The target was the putative acyl carrier protein AcpP from Magnetospira sp.

Target sequence: MSQETMETEVRHLLAAIIDTDAAALTPEAAINSFPGWDSFAHMNIMMMLNETFQVPIDETTIIRCTSLSGILEMLKT

Starting antibody Fv, numbered sequentially along each chain (H: heavy, L: light; target residues carry no prefix): VH: EVQLVQSGAEVKKPGSSVKVSCKASGYTFTDYNIHWVRQAPGQGLEWIGYIVPRLGIAKYAQKFQGRVTLTSDKSTSTAYMELSSLRSEDTAVYYCARRDDNGSLLGVWGQGTTVTVSS VL: DIQMTQSPSSLSASVGDRVTITCRASEHIDGYLSWYQQKPGKVPKLLIYNADSLAEGVPSRFSGSGSGTDFTLTISSLQPEDVATYYCQHRESGQRTFGQGTRLEIK

Backbone model:
Amino acid sequence: MSQETMETEVRHLLAAIIDTDAAALTPEAAINSFPGWDSFAHMNIMMMLNETFQVPIDETTIIRCTSLSGILEMLKT
Amino acid sequence: EVQLVQSGAEVKKPGSSVKVSCKASGYTFTDYNIHWVRQAPGQGLEWIGYIVPRLGIAKYAQKFQGRVTLTSDKSTSTAYMELSSLRSEDTAVYYCARRDDNGSLLGVWGQGTTVTVSS
Amino acid sequence: DIQMTQSPSSLSASVGDRVTITCRASEHIDGYLSWYQQKPGKVPKLLIYNADSLAEGVPSRFSGSGSGTDFTLTISSLQPEDVATYYCQHRESGQRTFGQGTRLEIK
Repeated sequence: MSQETMETEVRHLLAAIIDTDAAALTPEAAINSFPGWDSFAHMNIMMMLNETFQVPIDETTIIRCTSLSGILEMLKT
Repeated sequence: EVQLVQSGAEVKKPGSSVKVSCKASGYTFTDYNIHWVRQAPGQGLEWIGYIVPRLGIAKYAQKFQGRVTLTSDKSTSTAYMELSSLRSEDTAVYYCARRDDNGSLLGVWGQGTTVTVSS
Repeated sequence: DIQMTQSPSSLSASVGDRVTITCRASEHIDGYLSWYQQKPGKVPKLLIYNADSLAEGVPSRFSGSGSGTDFTLTISSLQPEDVATYYCQHRESGQRTFGQGTRLEIK
């Protein structure tokens, strides 16, 4: 999957969970600063990352995946 | 062609429950959220909540928290809204609507399902 | 909860008139505001999103503007087919709130 396709898919899924415009999700979009990205949404985002991209759910990944840029960096590996 | 087709009209007694279905076609069901909106006779639109079919999670308007359950069935591409402890003020047309890629848009609407609650 | 209050509740205008409908939020909102049209006996239809962006297939006589607490839908030259109830909708933090609606009729 290309980097561009990966980013598009991630933006799409985040937008669905948060109920927001995918185009509004800049790399800086983050938990507790982007409207609707609260702790509840973040747990659903982590569940999505686990189910769709096999990201383990642990203290390290929950902290690393707190922004769009952090999620995309995590998925590069 | 993207379509949302809802179940037929219901007549219910106070205190009972109703379950309205919304069958989607013409797109990949798990890619888009389904929202529920109602409209009482002569009244405005009222948002109820949405389901994320990909994940099976739902979010509700505070007014409906505890009385509404939103679910979906991926195998039939169908979303459901169940409203319990019905009262006369729940008499309304209930719509499902699909969120577009831009989260501000409810661009495709079902035809509506009339629910009448009367004793 | 953020409330959306529309003005006027109803109005009557002549074909060709410029029509202005307002939507006021009870507190500052981020411009995630949409306008929907509901013709008699029909399902709602999206007109405007993000306060000022025209939805696909919507005639250019419709426009939206505003920010903060005050938003406006304008019909530059009213047509007979524009008879409808118009709703603003705000979206924030996974919640959506409709205004109470504005009924528009031809005089």

Nothing was measured in the lab: every structure and every effect was a computational prediction.

H:V52I, in CDR-H2, was predicted to bind more weakly than the starting design. The valine had packed on A16 in a target helix, whereas the isoleucine lay against neighboring I17. Both side chains are hydrophobic and branched, so the extra carbon may simply have fitted this spot less well. The starting design remained the running best.

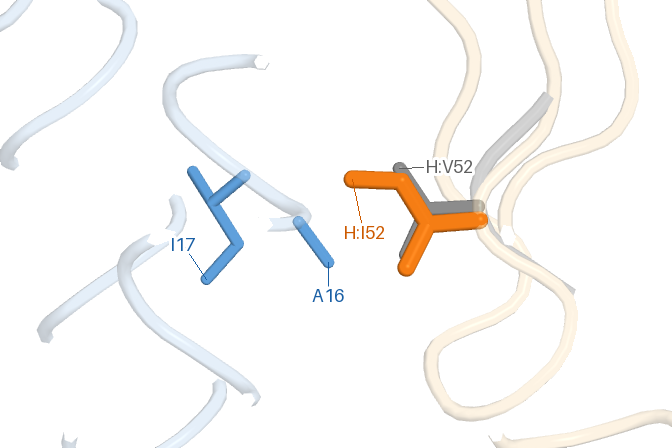
H:V52I beside A16 and I17, with the old side chain in gray, the new one in orange and target residues in blue. Each close-up shows one of several predicted models, with close polar atoms joined by dashes; only those that persist from model to model count as bonds in the text.

H:N33L + L:R91F was predicted to be severely damaging, and no reliable pose emerged. In CDR-H1, H:N33 had packed on A16 and hydrogen-bonded to its backbone. In CDR-L3, L:R91 had rested on the loop residues D19 and T20, with hydrogen bonds to T20 and the D19 backbone. Neither leucine nor phenylalanine can make such side-chain bonds, though the harm could not be divided between the swaps.

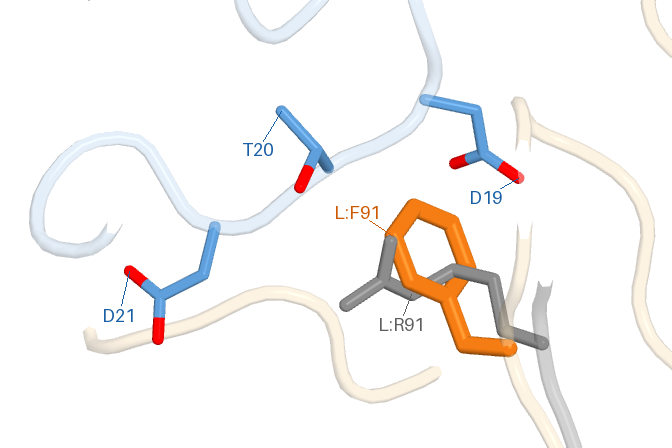
L:R91F near D19, T20 and D21, with the variant laid onto the earlier pose.

The variant H:Y50S + H:R99K was predicted to bind far more weakly. H:Y50, in CDR-H2, had packed on D19 and hydrogen-bonded to the I17 backbone; the much shorter serine made no lasting contact. In CDR-H3, the hydrogen bond from position 99 moved from the backbone of T20 to that of A15. H:L55 gained N44 and L:N50 bonded to D21, but H:V52 left A16, L:R91 stopped packing on D19, and the salt bridge from H:R54 to E9 broke. Either swap could have driven this rearrangement.

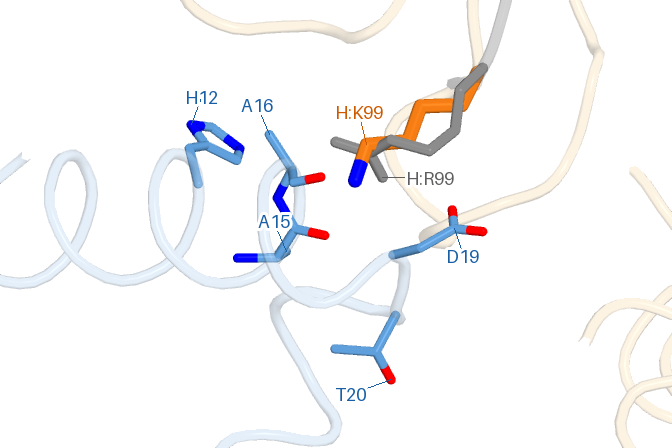
H:R99K with H12, A15, A16, D19 and T20.

Weaker binding was predicted for H:R54E, in CDR-H2. The arginine had formed a salt bridge with E9 and packed on L13. The glutamate instead packed on H12, and the antibody adopted a different pose. Placing a negative charge near acidic E9 plausibly turned an attraction into a repulsion.

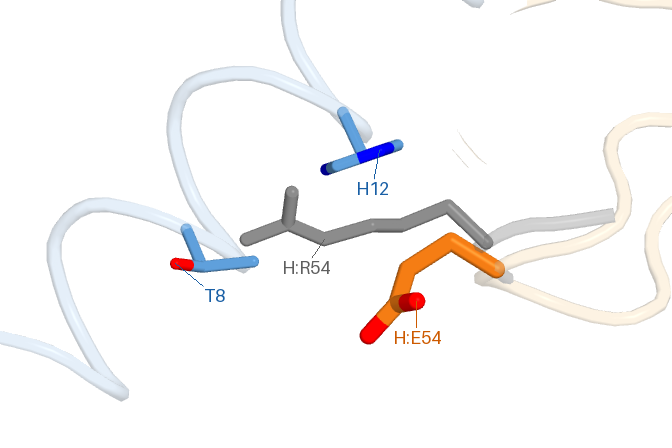
H:R54E near T8 and H12, with the old binder laid onto the new pose.

H:R99Y was predicted to do severe damage. The arginine had hydrogen-bonded to the T20 backbone, and with tyrosine the complex could not be modelled with confidence. A stiff, neutral ring was probably a poor substitute for a flexible cation beside a loop bearing D19 and D21.

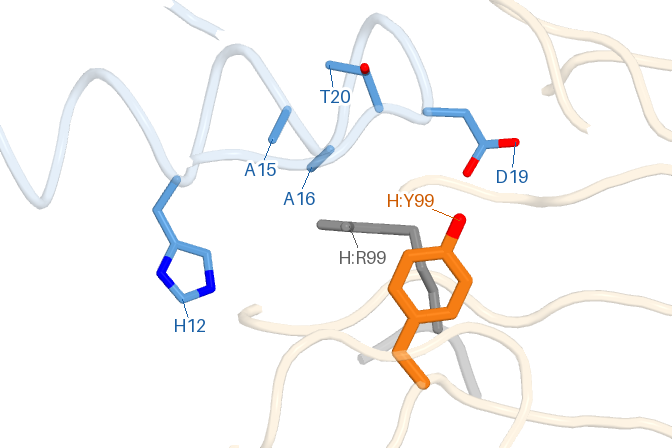
H:R99Y among H12, A15, A16, D19 and T20, with the variant laid onto the earlier pose.

For H:N33L + L:R91Q, predicted binding was again much weaker, with no dependable pose. Unlike phenylalanine, glutamine could still donate hydrogen bonds, but it lacked the reach and charge that L:R91 had brought to D19 and T20. Leucine again removed the amide that had bonded to the A16 backbone. That shared swap might have explained both results, but it was not tested alone.

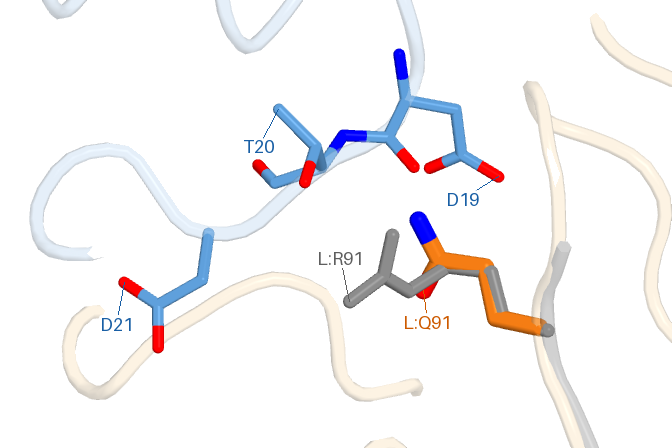
L:R91Q near D19, T20 and D21, with the variant laid onto the earlier pose.

L:R91K was predicted to be advantageous and became the running best. Lysine kept the packing on D19 and the hydrogen bond to its backbone, while giving up the arginine's contacts with T20. Fewer contacts did not obviously explain a gain. Possibly the slimmer side chain fitted more comfortably against the acidic loop while preserving the positive charge.

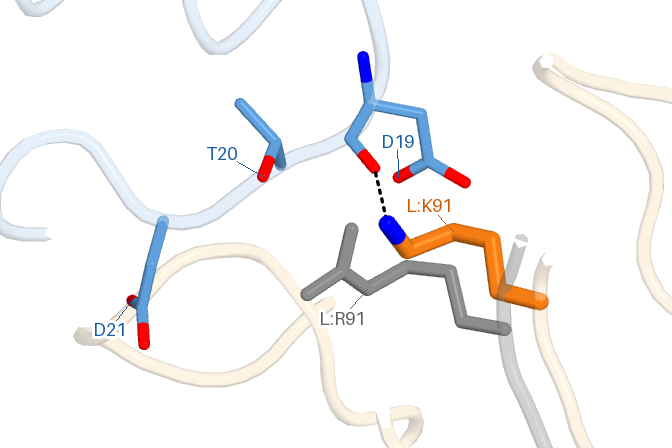
L:R91K with D19, T20 and D21.

H:N102S + H:G103N, in CDR-H3, was predicted to be damaging and was dropped. Position 102 only grazed D21, before and after. H:G103 had brushed D19, T20 and D21, whereas the asparagine brushed just D21. Such faint contacts explained little; losing glycine's backbone freedom may have mattered, but the two swaps were not separated.

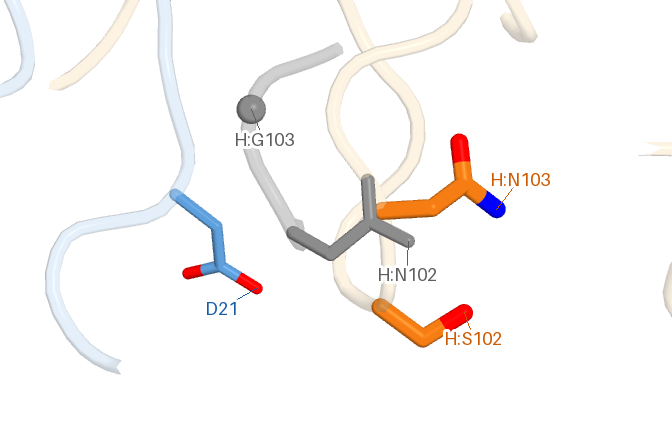
H:N102S + H:G103N near D21, with the old binder laid onto the new pose.

H:R99K, this time without H:Y50S, was predicted to bind more tightly and joined L:R91K in the running best. In this background the arginine had only skimmed A15, A16 and T20. Lysine packed on D19 and T20, hydrogen-bonded to the T20 backbone and formed a salt bridge with D21, while the backbone of H:S104 also bonded to D21. Its compact charged tip seemed to suit the loop better than either arginine or tyrosine. This cast suspicion on H:Y50S in the earlier pair, although the light chain had changed in between.

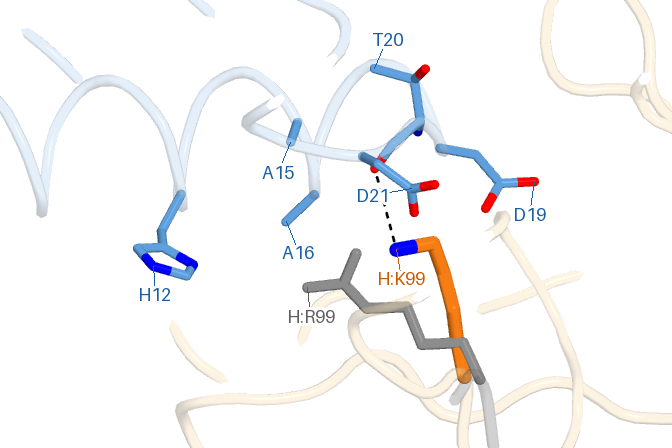
H:R99K with H12, A15, A16, D19, T20 and D21.

A steep loss of binding was predicted for H:N33I + H:L55G, whose pose was too uncertain to interpret. Isoleucine could not supply the side-chain hydrogen bond from H:N33 to the A16 backbone. Glycine removed the CDR-H2 leucine that had covered I17 and M48, a hydrophobic patch on the target's helices. Either loss could have been costly.

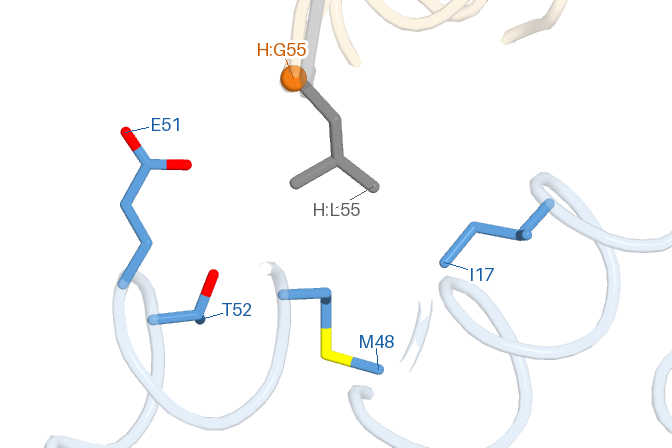
H:L55G near I17, M48, E51 and T52, with the variant laid onto the earlier pose.

H:S104P, in CDR-H3, was predicted to bind more weakly. The serine had hydrogen-bonded to D21 through both its backbone and its side chain. Proline, which has neither a backbone NH nor a hydroxyl, made no stable contact. H:K99 also stopped packing on D19 and T20, suggesting that the swap disturbed more of the CDR than its own position.

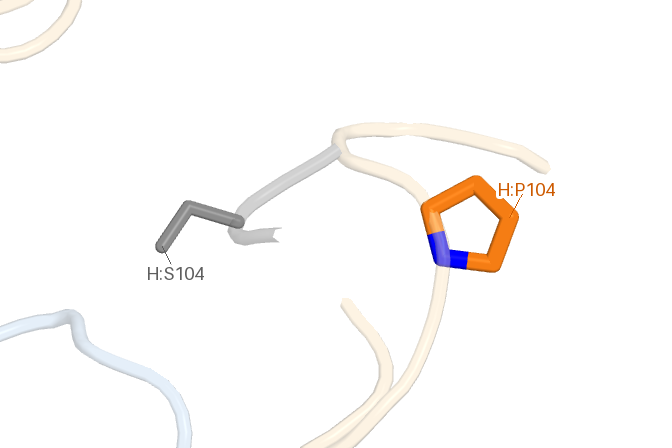
H:S104P, with the old binder laid onto the new pose and no target residue near enough to draw.

H:N33L + H:Y50L was predicted to be highly damaging and gave no trustworthy pose. The original residues had hydrogen-bonded to the backbones of A16 and I17, respectively, and packed on A16 and D19. Two leucines offered hydrophobic bulk but no side-chain partner for those backbone groups, which plausibly left polar atoms unsatisfied. The share of each swap remained unknown.

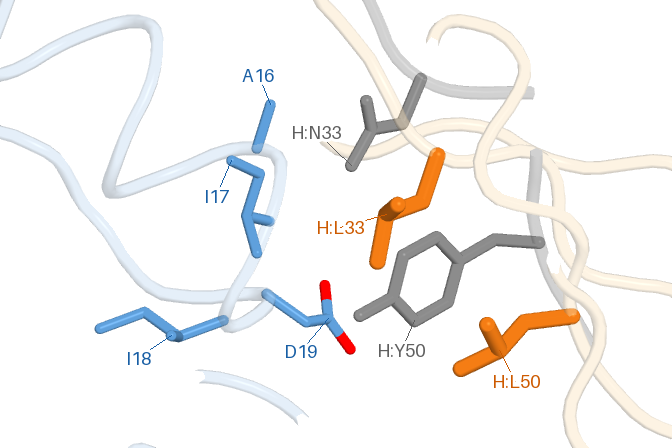
H:N33L + H:Y50L with A16, I17, I18 and D19.

With L:K91I, predicted binding weakened. The lysine had packed on D19 and hydrogen-bonded to its backbone, whereas isoleucine made only glancing contact with it. The salt bridge from H:K99 to D21 disappeared too. Alongside the arginine and lysine results, this single swap suggested that position 91 needed a long, positively charged hydrogen-bond donor.

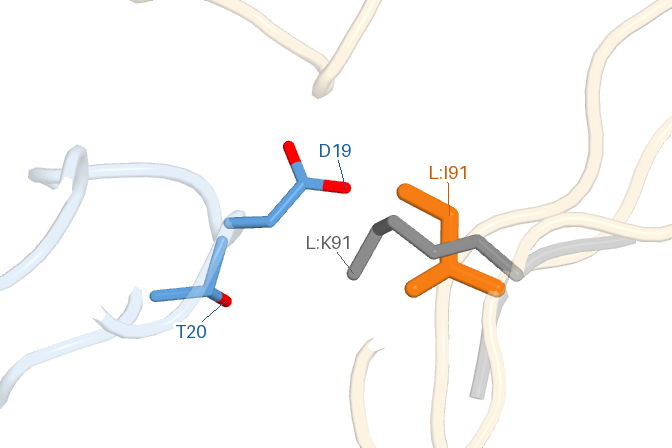
L:K91I with D19 and T20.

The pair H:D31Y + L:S93V was predicted to bind more tightly, and both swaps entered the running best. In CDR-H1, H:D31 had made no consistent contact, but tyrosine packed on E9 and H12 and removed a negative charge from the vicinity of E9. In CDR-L3, H:independent contact was limited to the serine brushing P35 and G36, and valine settled onto G36.

The pose shifted as well. H:R54 gained packing on M48, and H:L55 on N44 and M47. The hydrogen bond from H:Y50 to the I17 backbone, the salt bridge from H:R54 to E9 and the packing of H:I57 on I17 were lost. Broader packing appeared to outweigh these losses, though neither swap could be credited alone.

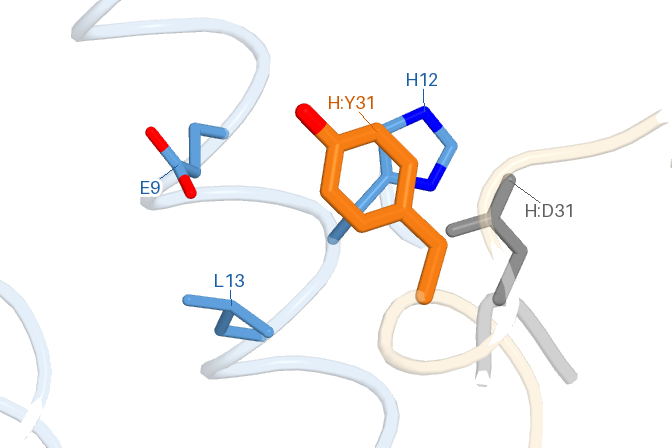
H:D31Y with E9, H12 and L13.

L:G94A, in CDR-L3, was predicted to be very damaging despite adding just a methyl group. The glycine backbone had hydrogen-bonded to D19, while alanine hardly reached that residue. H:R54 recovered its salt bridge with E9 and H:K99 bonded to the T20 backbone, but H:V52 lost A16 and H:R54 lost M48. The close approach to D19 probably required glycine's small size or its unusual range of backbone angles.

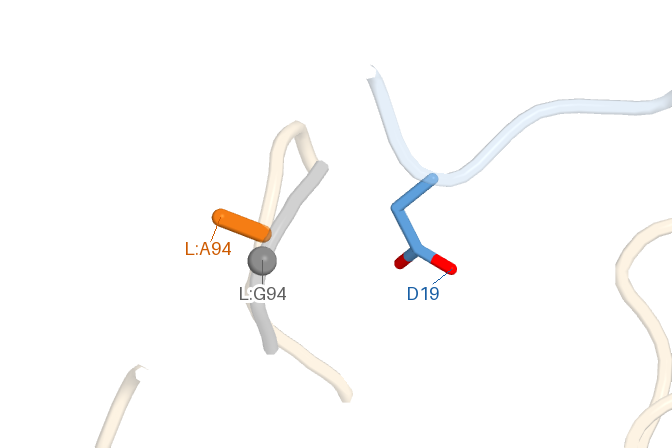
L:G94A beside D19.

H:V52I, repeated in the new background, was predicted to be tolerated, with binding about unchanged. Valine now packed on both A16 and I17, and isoleucine did the same, although H:I57 lost its packing on N44. The shifted pose may have accommodated the extra carbon better than the starting pose had. The swap brought no gain and was not kept.

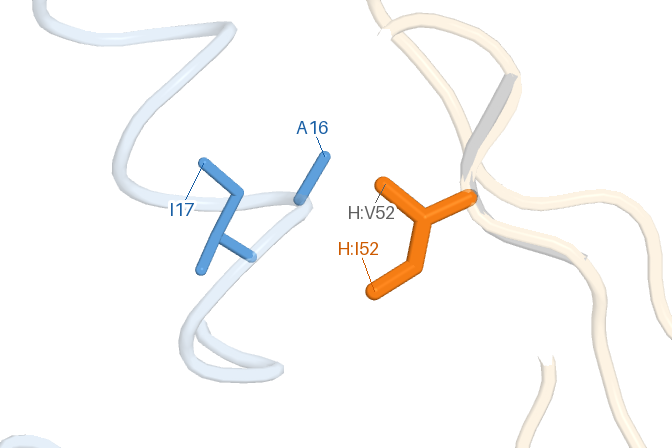
H:V52I with A16 and I17.

The best design overall carried H:D31Y + H:R99K + L:R91K + L:S93V. It had a confidently modelled interface and was predicted to bind far more tightly than the starting design.

Final sequence: VH: EVQLVQSGAEVKKPGSSVKVSCKASGYTFTYYNIHWVRQAPGQGLEWIGYIVPRLGIAKYAQKFQGRVTLTSDKSTSTAYMELSSLRSEDTAVYYCARKDDNGSLLGVWGQGTTVTVSS VL: DIQMTQSPSSLSASVGDRVTITCRASEHIDGYLSWYQQKPGKVPKLLIYNADSLAEGVPSRFSGSGSGTDFTLTISSLQPEDVATYYCQHKEVGQRTFGQGTRLEIK

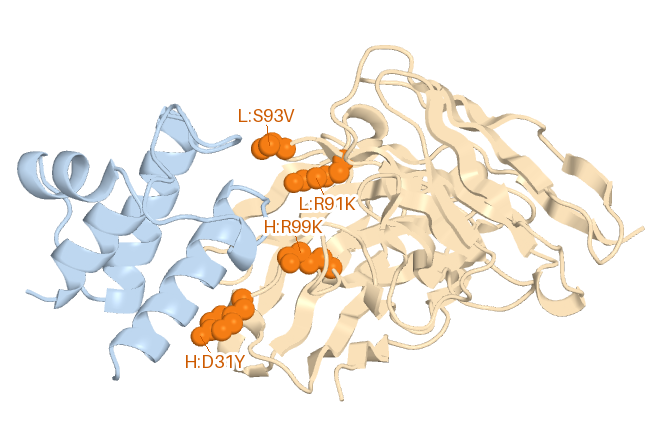
The final complex, with the target in pale blue, the binder in pale orange and the side chains that differ from the start as orange spheres.

The predictions favored a binder that met the target's acidic D19–D21 loop with positive charges and hydrogen-bond donors. L:K91 bonded to the D19 backbone, L:R96 formed a salt bridge with D19, and H:K99 formed one with D21. Lysine was preferred to arginine at both L:91 and H:99. Glycine at L:94 let the backbone reach D19, H:Y50 packed on the same residue, and serine was favored over proline at H:104.

On the helices, the predictions favored mostly nonpolar packing: H:V52 on A16 and I17, H:L55 on I17, N44, M47 and M48, H:I57 on N44, and the long side chain of H:R54 on L13 and M48. H:N33 added a hydrogen bond to the A16 backbone. An aromatic residue at H:31 against E9 and H12 and a small hydrophobic one at L:93 against G36 were favored as a pair.

The predictions argued against a negative charge at H:54, tyrosine at H:99, isoleucine at L:91, proline at H:104 and even alanine at L:94, and found no benefit in isoleucine at H:52. Every variant that replaced H:N33, H:Y50 or H:L55 was predicted to bind far more weakly, so keeping them was the safer course, although each had been changed only alongside another swap.